# Antibody Fv mutants against a Mucorales CENP-V/GFA domain-containing protein

Target, a CENP-V/GFA domain-containing protein: MSSTTPLKGSCLCGNVKLTLKGNPVKVMTCYCVHCQKSGSAPYQTNAIFPTDQIEIDDPQGFIKMYSVPKEEVNSGFEKQKYFCSNCGCPLFNRPMKHQGTKTVVKTGILDAPAGSGIPGSDVLKPAVEIFTKDRASYVAPIEGCAQFEKAA

Starting Fv, numbered sequentially along each chain: VH: QVQLVQSGAEVKKPGSSVKVSCKASGGTFSTRALSWVRQAPGQGLEYLGYINLNTFITRYNQKFKGRVTITADKSTSTAYMELSSLRSEDTAVYYCARANLEERDGRAFAYWGQGTMVTVSS VL: DVVMTQSPLSLPVTLGQPASISCRSSQSVVNINGDNALYWFQQRPGQSPRRLIYKASDRASGVPDRFSGSGSGTDFTLKISRVEAEDVGVYYCMQFQDMPITFGQGTKLEIK

Predicted starting complex, target first:
């Protein structure tokens, strides 16, 4: 689609809200250890947006950042992980490989679109799965997704 | 107790810029948001935007996007609001406001600065 | 933008009598946890605004118990059980559920 209604996302407590404009560059499900730890889950589904297409509503200032040092990141660049400090909800990352111009949104924070009948987690579907070498044995591959044992 | 002390009144010409400061004293410079609000003479309150004092992420009221810049300096416990391309309708008292960290929930707009009058004289 | 509409805009009150101020939002200001993102402020003549009520009904620290807030969703009320001379000023409701943060027009409370 060449034009879309902006997408909305929020943290668990509702104090932090995001508006995502335009289309994501890529949507993928990642099984790497960092994604598993960050979400306390078998994987995270990520949507990559240009940072300038994301508006952040945090008037109470609950967003905090945890820096993953460059020595612990495959790209060799710092990765900034942003979360709500009131409820703990992981929100997005900014890998510094692109000097903060890309924002990796956790699609689990997306809100159900009004009147759509679908959950927020179904709004942006992944086309690829990465780091499948770390996929838990009880998790099946997503049908129709391209599979990559490491980065795509 | 926390106090927010703002810089003094300013008289500016149309087309120029103004930078108002807001210094926190009497407590710790928090990691929460600091917001800016203005009030034209005899008018109500109008929101300008905020800065998250931990991440420095900002969001501005779209009405002012392109003319307002909000920054902060943790080392001096001071936030700043700069408004460019001033017009006579920007004549107002400008306030900073922030959360009270001692409240259980850390609510925004708990503390307000004394206000800074900015007069744009044509 | 969310429009906040206050009623009345001018409120003359006899000293010692109750006062009631209405605030209506153009859309719900309730977050996903059921909390109202709705504050009330008092601005005495020549002073900075002072927060009275947060979460639509919770009094801020140091606010006298004659001030109370009620309502949910789109309709909110600030009440003063017995108006005192120091209550003269302008009262604003404010929502922060959706950006930009918006205020009501203000209600000027005066002693008759």
């Amino acid at each position: 689609m060449s034009s879309t209604t902006p997408l909305k996302g929020s943290c668990l407590c509702g104090n932090v809200k995001l508006t995502l404009k335009g289309n994501p560059v890529k949507v993928m499900t990642c099984y790497c250890v960092h994604c598993q730890k960050s979400g306390s889950a078998p994987y995270q589904t990520n949507a990559i947006f240009p940072t300038d297409q994301i508006e952040i509503d945090d008037p109470q200032g609950f967003i905090k950042m945890y820096s993953v040092p460059k020595e612990e990141v495959n790209s060799g660049f710092e990765k900034q992980k942003y979360f709500c400090s009131n409820c703990g909800c992981p929100l997005f990352n900014r890998p510094m490989k692109h000097q903060g111009t890309k924002t990796v949104v956790k699609t689990g924070i997306l809100d159900a679109p009004a009147g759509s009948g679908i959950p927020g987690s179904d709004v942006l579907k992944p086309a690829v799965e990465i780091f499948t070498k770390d996929r838990a044995s009880y998790v099946a591959p997503i049908e129709g997704c391209a599979q990559f044992e490491k980065a795509a | 107790q926390v106090q927010l002390v703002q810089s003094g009144a300013e008289v500016k010409k149309p087309g120029s810029s103004v930078k108002v400061s807001c210094k926190a004293s009497g407590g710790t410079f928090s990691t929460r948001a600091l917001s800016w609000v203005r009030q034209a003479p005899g008018q109500g309150l109008e929101y300008l935007g905020y800065i998250n004092l931990n991440t420095f992420i900002t969001r501005y009221n779209q009405k002012f996007k392109g003319r307002v810049t909000i920054t902060a300096d943790k080392s001096t416990s001071t936030a700043y609001m700069e408004l460019s391309s001033l017009r006579s309708e920007d004549t107002a008292v400008y306030y900073c406001a922030r959360a009270n960290l001692e409240e259980r929930d850390g609510r925004a707009f708990a503390y307000w600065g004394q206000g800074t009058m900015v007069t744009v004289s044509s | 933008d969310v429009v906040m509409t206050q009623s009345p805009l001018s409120l003359p009150v006899t000293l010692g009598q109750p006062a009631s101020i209405s605030c209506r939002s153009s859309q719900s200001v309730v977050n996903i946890n059921g909390d109202n993102a709705l504050y009330w402020f008092q601005q005495r003549p020549g002073q900075s605004p002072r927060r009275l009520i947060y979460k639509a009904s919770d009094r801020a620290s140091g606010v006298p118990d004659r001030f109370s807030g009620s309502g949910s969703g789109t309709d909110f009320t600030l009440k003063i059980s017995r108006v005192e001379a120091e209550d003269v000023g302008v009262y604003y409701c404010m929502q922060f559920q959706d950006m930009p943060i918006t205020f009501g027009q203000g209600t000027k409370l005066e002693i008759k």

All structures and binding changes were predicted computationally, not measured in the laboratory.

1. The first mutant carried heavy-chain T31S+N52I. T31 had grazed target G61 and K64, while N52 had hydrogen-bonded to target D58 and the I63 backbone. The predicted verdict was greatly reduced binding, with no reliable pose. Isoleucine cannot make asparagine's side-chain hydrogen bonds, a plausible cause, although neither mutation was tested alone.

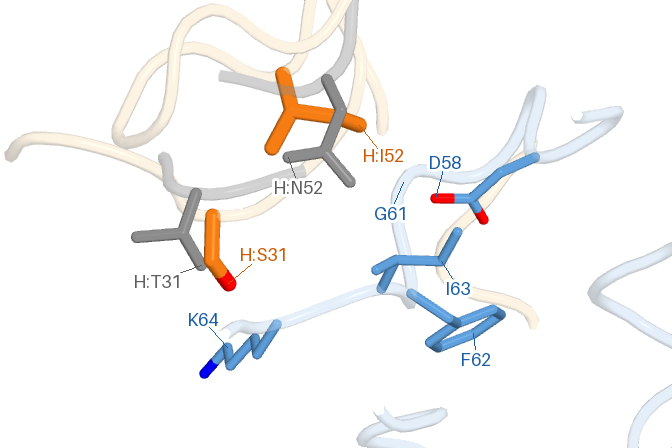
Heavy-chain T31S+N52I overlaid on the parent pose, with old side chains gray, new ones orange and target residues, including D58, I63 and K64, blue. Here and below, any dashes link polar atoms that lie close in one sampled model; a bond that most other predictions lack is treated as absent in the text.

2. Heavy-chain I57E was paired with light-chain Q97Y. I57 had rested against target I56 and Y82, and the Q97 backbone had hydrogen-bonded to target K17. The pair severely impaired predicted binding. No dependable complex emerged, possibly because glutamate brought a charge into a hydrophobic contact.

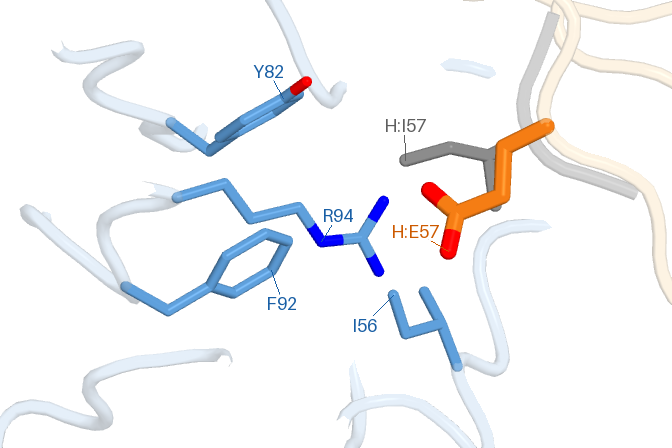
Heavy-chain I57E overlaid on the parent pose near target I56 and Y82.

3. Heavy-chain A33L accompanied light-chain N33D. A33 had lain against target P59 and Q60, sharing a backbone hydrogen bond with the latter, and N33 had bonded to the target C13 backbone. The modelled Fv appeared to bind far less tightly. Its placement was uncertain, but leucine may have crowded the loop, or aspartate may have lacked a needed hydrogen-bond donor.

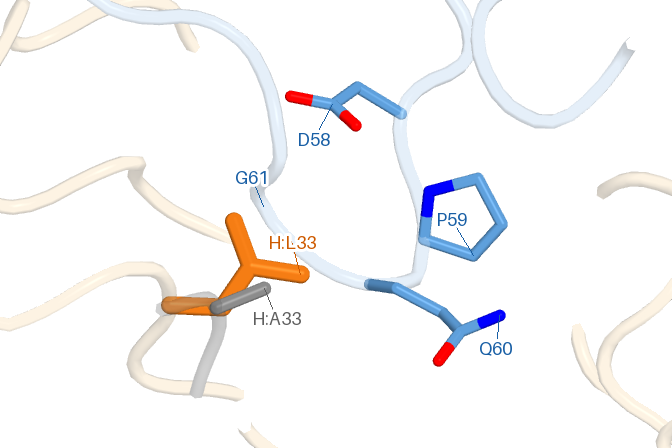
Heavy-chain A33L beside target P59 and Q60.

4. Heavy-chain S35L+Y50F altered two neighbours of target P59. S35 had only brushed it, whereas Y50 had packed against it and hydrogen-bonded to the target backbone at I56 and D58. Computed binding was much weaker than for the parent sequence, and the pose was unresolved. Added bulk or the missing hydroxyl could have been responsible.

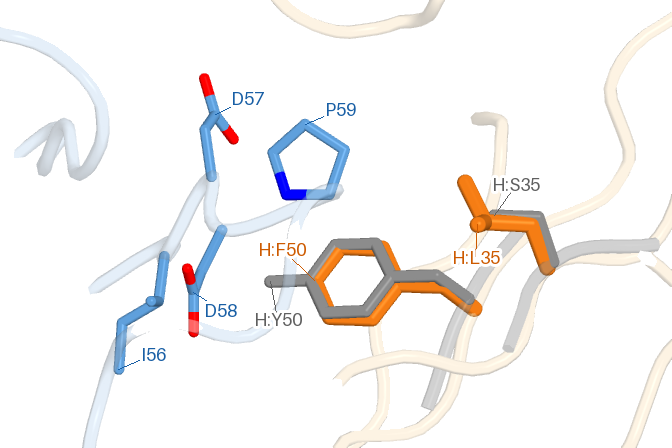
Heavy-chain S35L+Y50F overlaid on the parent pose near target I56 to P59.

5. Heavy-chain Y50K replaced the same tyrosine, while light-chain I32Y changed a residue skimming target C11 to G14. The mutant lost much of its predicted affinity and could not be placed reliably. Flexible lysine probably substituted poorly for the ring and its hydroxyl, though the light-chain mutation may have contributed.

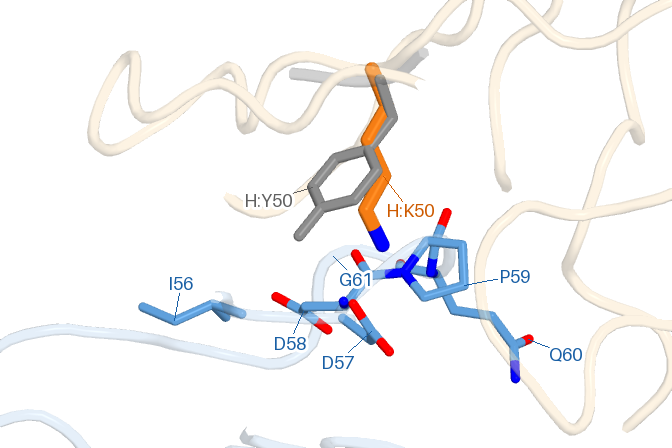
Heavy-chain Y50K overlaid on the parent pose near target I56 to G61.

6. Heavy-chain R32H was combined with light-chain N33L. R32 had bonded to the target Q60 backbone and leaned on target F62, and N33 had bonded to target C13. The verdict was sharply reduced predicted binding. Without a trustworthy pose, the cause remained unclear.

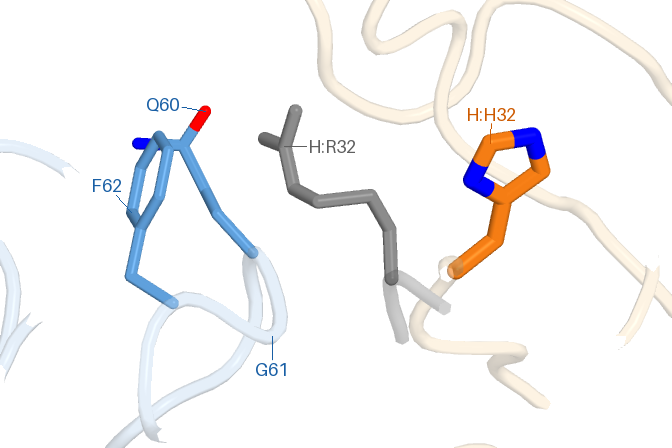
Heavy-chain R32H overlaid on the parent pose near target Q60 to F62.

7. Light-chain Q97E changed a residue that had engaged target K17 through its backbone. It improved predicted binding and entered the parent sequence. Glutamate kept that hydrogen bond and added a salt bridge to the lysine, the likely source of the gain. Heavy-chain N54 also acquired a hydrogen bond to the target M65 backbone.

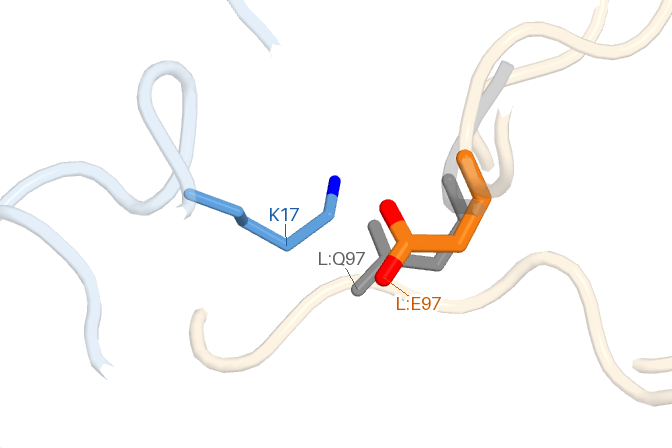
Light-chain Q97E beside target K17.

8. Heavy-chain Y50F, now alone, removed the hydroxyl that had bonded to the target backbone at I56 and D58. The Fv was predicted to bind less tightly. Phenylalanine packed against target D57, D58 and P59, so the ring alone seemed insufficient. Hydrogen bonds from heavy-chain N54 and A108 to target M65 and Q60, respectively, also disappeared.

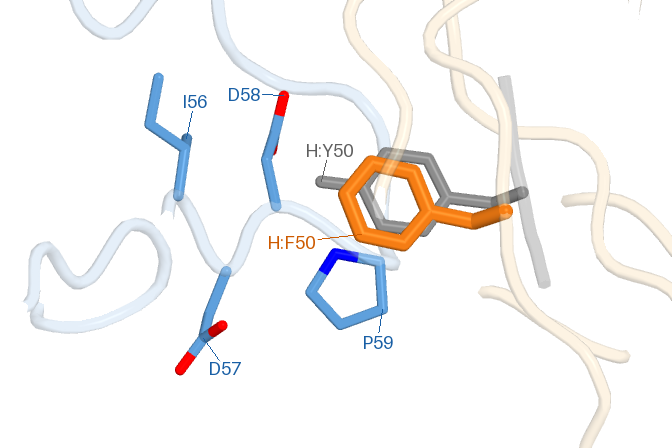
Heavy-chain Y50F beside target I56 to P59.

9. In heavy-chain S35G+T55N, the serine had lightly touched target P59, and the threonine had nestled against target I63, K64 and Y82. Modelled binding was far weaker than for the parent sequence, with no credible pose. The more polar asparagine may have suited this patch poorly, or glycine may have loosened the Fv backbone.

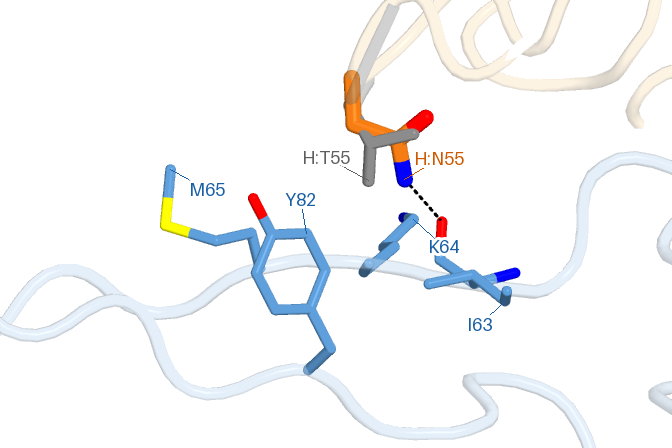
Heavy-chain T55N beside target I63, K64 and Y82.

10. Heavy-chain T31E+R32G changed adjacent residues. T31 had scarcely reached target K64, whereas R32 had hydrogen-bonded to target Q60 and G61 and contacted F62. The mutant gained predicted affinity and became the parent sequence. E31 formed a salt bridge with target K64. G32 made little contact, and two backbone hydrogen bonds to target Q60 were lost elsewhere, but heavy-chain R107 took up bonds to the target Q60 and G61 backbone and packing against F62. The new charge pair and this exchange of arginines may both have helped.

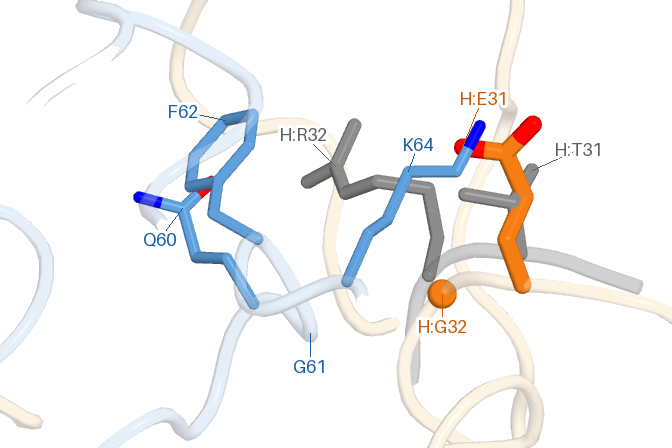
Heavy-chain T31E+R32G beside target Q60, G61, F62 and K64.

11. Light-chain N31H+F96L replaced an asparagine grazing target C13 and a phenylalanine lying against target P59 and Q60. The verdict was improved predicted binding, and both mutations were retained. H31 hydrogen-bonded to the target C13 backbone and packed against G14 and N15, while L96 preserved the phenylalanine's contacts. Histidine's fuller engagement of the loop offered one explanation, but its effect was not isolated.

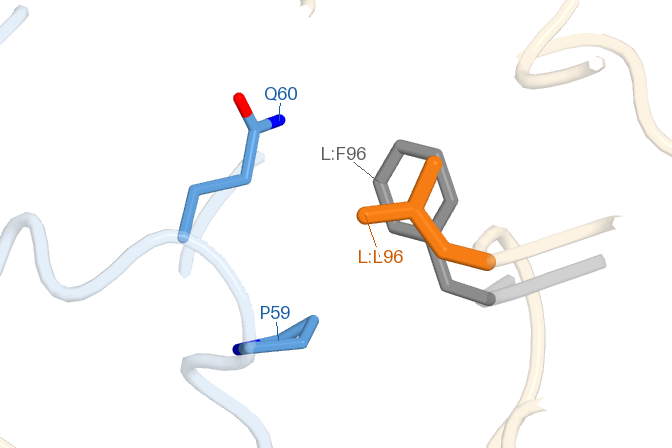
Light-chain F96L beside target P59 and Q60.

12. Heavy-chain T55F was paired with light-chain M99H. T55 had contacted target I63, K64 and Y82, and M99 had rested on target D57 and P59. The pair greatly impaired predicted binding. F55 additionally reached target M65, but heavy-chain N52 and N54 lost their hydrogen bonds to the target backbone, and H99 merely brushed target D57. The bulky phenyl ring may have displaced CDR-H2, while histidine apparently could not reproduce methionine's packing.

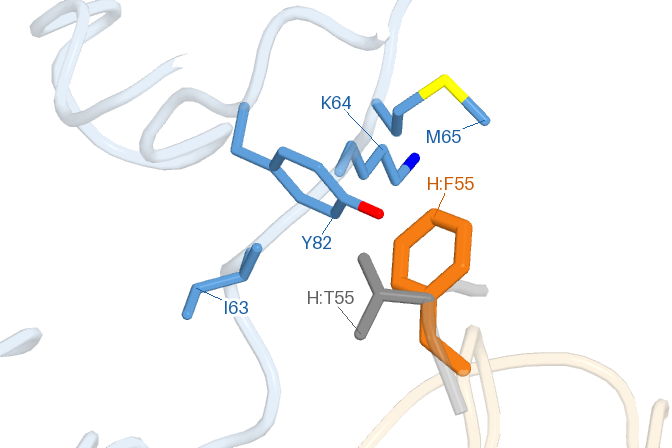
Heavy-chain T55F beside target I63, K64, M65 and Y82.

13. Heavy-chain R59T+A99V replaced an arginine salt-bridged to target E55 and D57 and an alanine just touching target Q60. The modelled Fv appeared to bind more tightly, and both mutations were carried forward. T59 hydrogen-bonded to the target I56 backbone, and the larger V99 packed against target Q60. Together these contacts perhaps outweighed the salt bridges, which often contribute little when exposed to water.

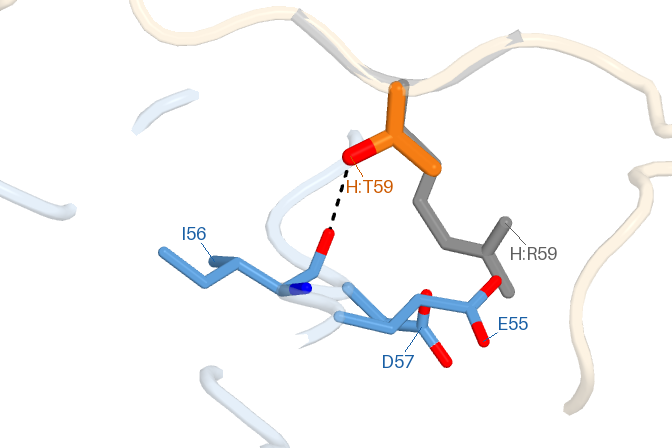
Heavy-chain R59T beside target E55, I56 and D57.

14. In heavy-chain T59F+R107W, the threonine had bonded to target I56, and the arginine had bonded to target Q60 and G61 while contacting F62. Predicted binding was about as strong as for the parent sequence, which was kept. F59 only skimmed target I56 and D57, and W107 packed against target Q60 and F62 without hydrogen bonds. Extra packing elsewhere, including heavy-chain L101 against target F62, may have offset the lost bonds.

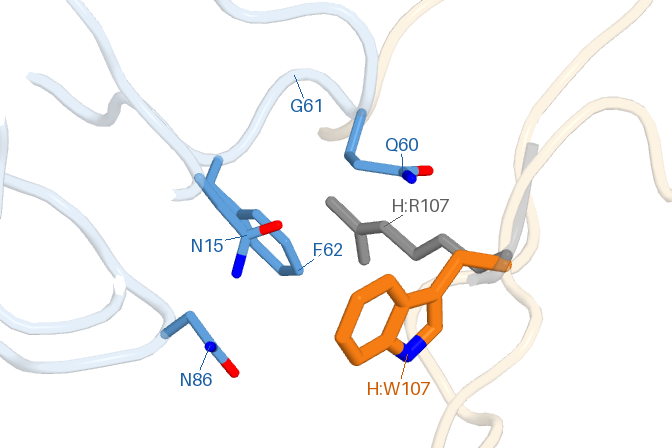
Heavy-chain R107W beside target Q60, G61 and F62.

The best design combined heavy-chain T31E+R32G+R59T+A99V with light-chain N31H+F96L+Q97E. It had a confidently modelled interface and was predicted to bind far better than the starting Fv.

Final sequence: VH: QVQLVQSGAEVKKPGSSVKVSCKASGGTFSEGALSWVRQAPGQGLEYLGYINLNTFITTYNQKFKGRVTITADKSTSTAYMELSSLRSEDTAVYYCARVNLEERDGRAFAYWGQGTMVTVSS VL: DVVMTQSPLSLPVTLGQPASISCRSSQSVVHINGDNALYWFQQRPGQSPRRLIYKASDRASGVPDRFSGSGSGTDFTLKISRVEAEDVGVYYCMQLEDMPITFGQGTKLEIK

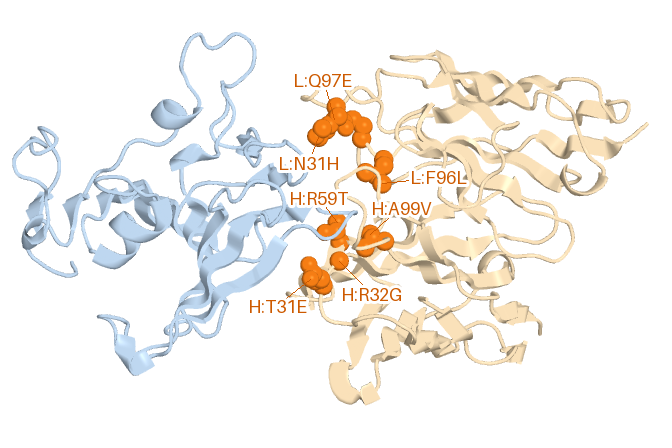
The final complex, with the target pale blue, the Fv pale orange and the mutated side chains as orange spheres.

Overall, the predictions favored a binder that enclosed the target loop from D58 to F62. Heavy-chain Y50 and N52 supplied hydrogen bonds to this loop and its flanking strands. Small or aliphatic side chains provided packing at heavy-chain A33 and V99 and light-chain L96 and M99, while heavy-chain position 107 accommodated a large arginine or tryptophan. Beside target Y82, the favored residues were compact threonine and hydrophobic isoleucine at heavy-chain 55 and 57. Gains accompanied glutamates at heavy-chain 31 and light-chain 97, facing target K64 and K17, and hydrogen bonds to the target backbone from light-chain H31 and heavy-chain T59.

The clearest change to avoid was removing the heavy-chain Y50 hydroxyl. With less certainty, because the mutations came in pairs, the predictions also disfavored bulk at heavy-chain 33, 35 and 55, a nonpolar residue at heavy-chain 52, negative charge at heavy-chain 57, and replacement of light-chain N33 or M99.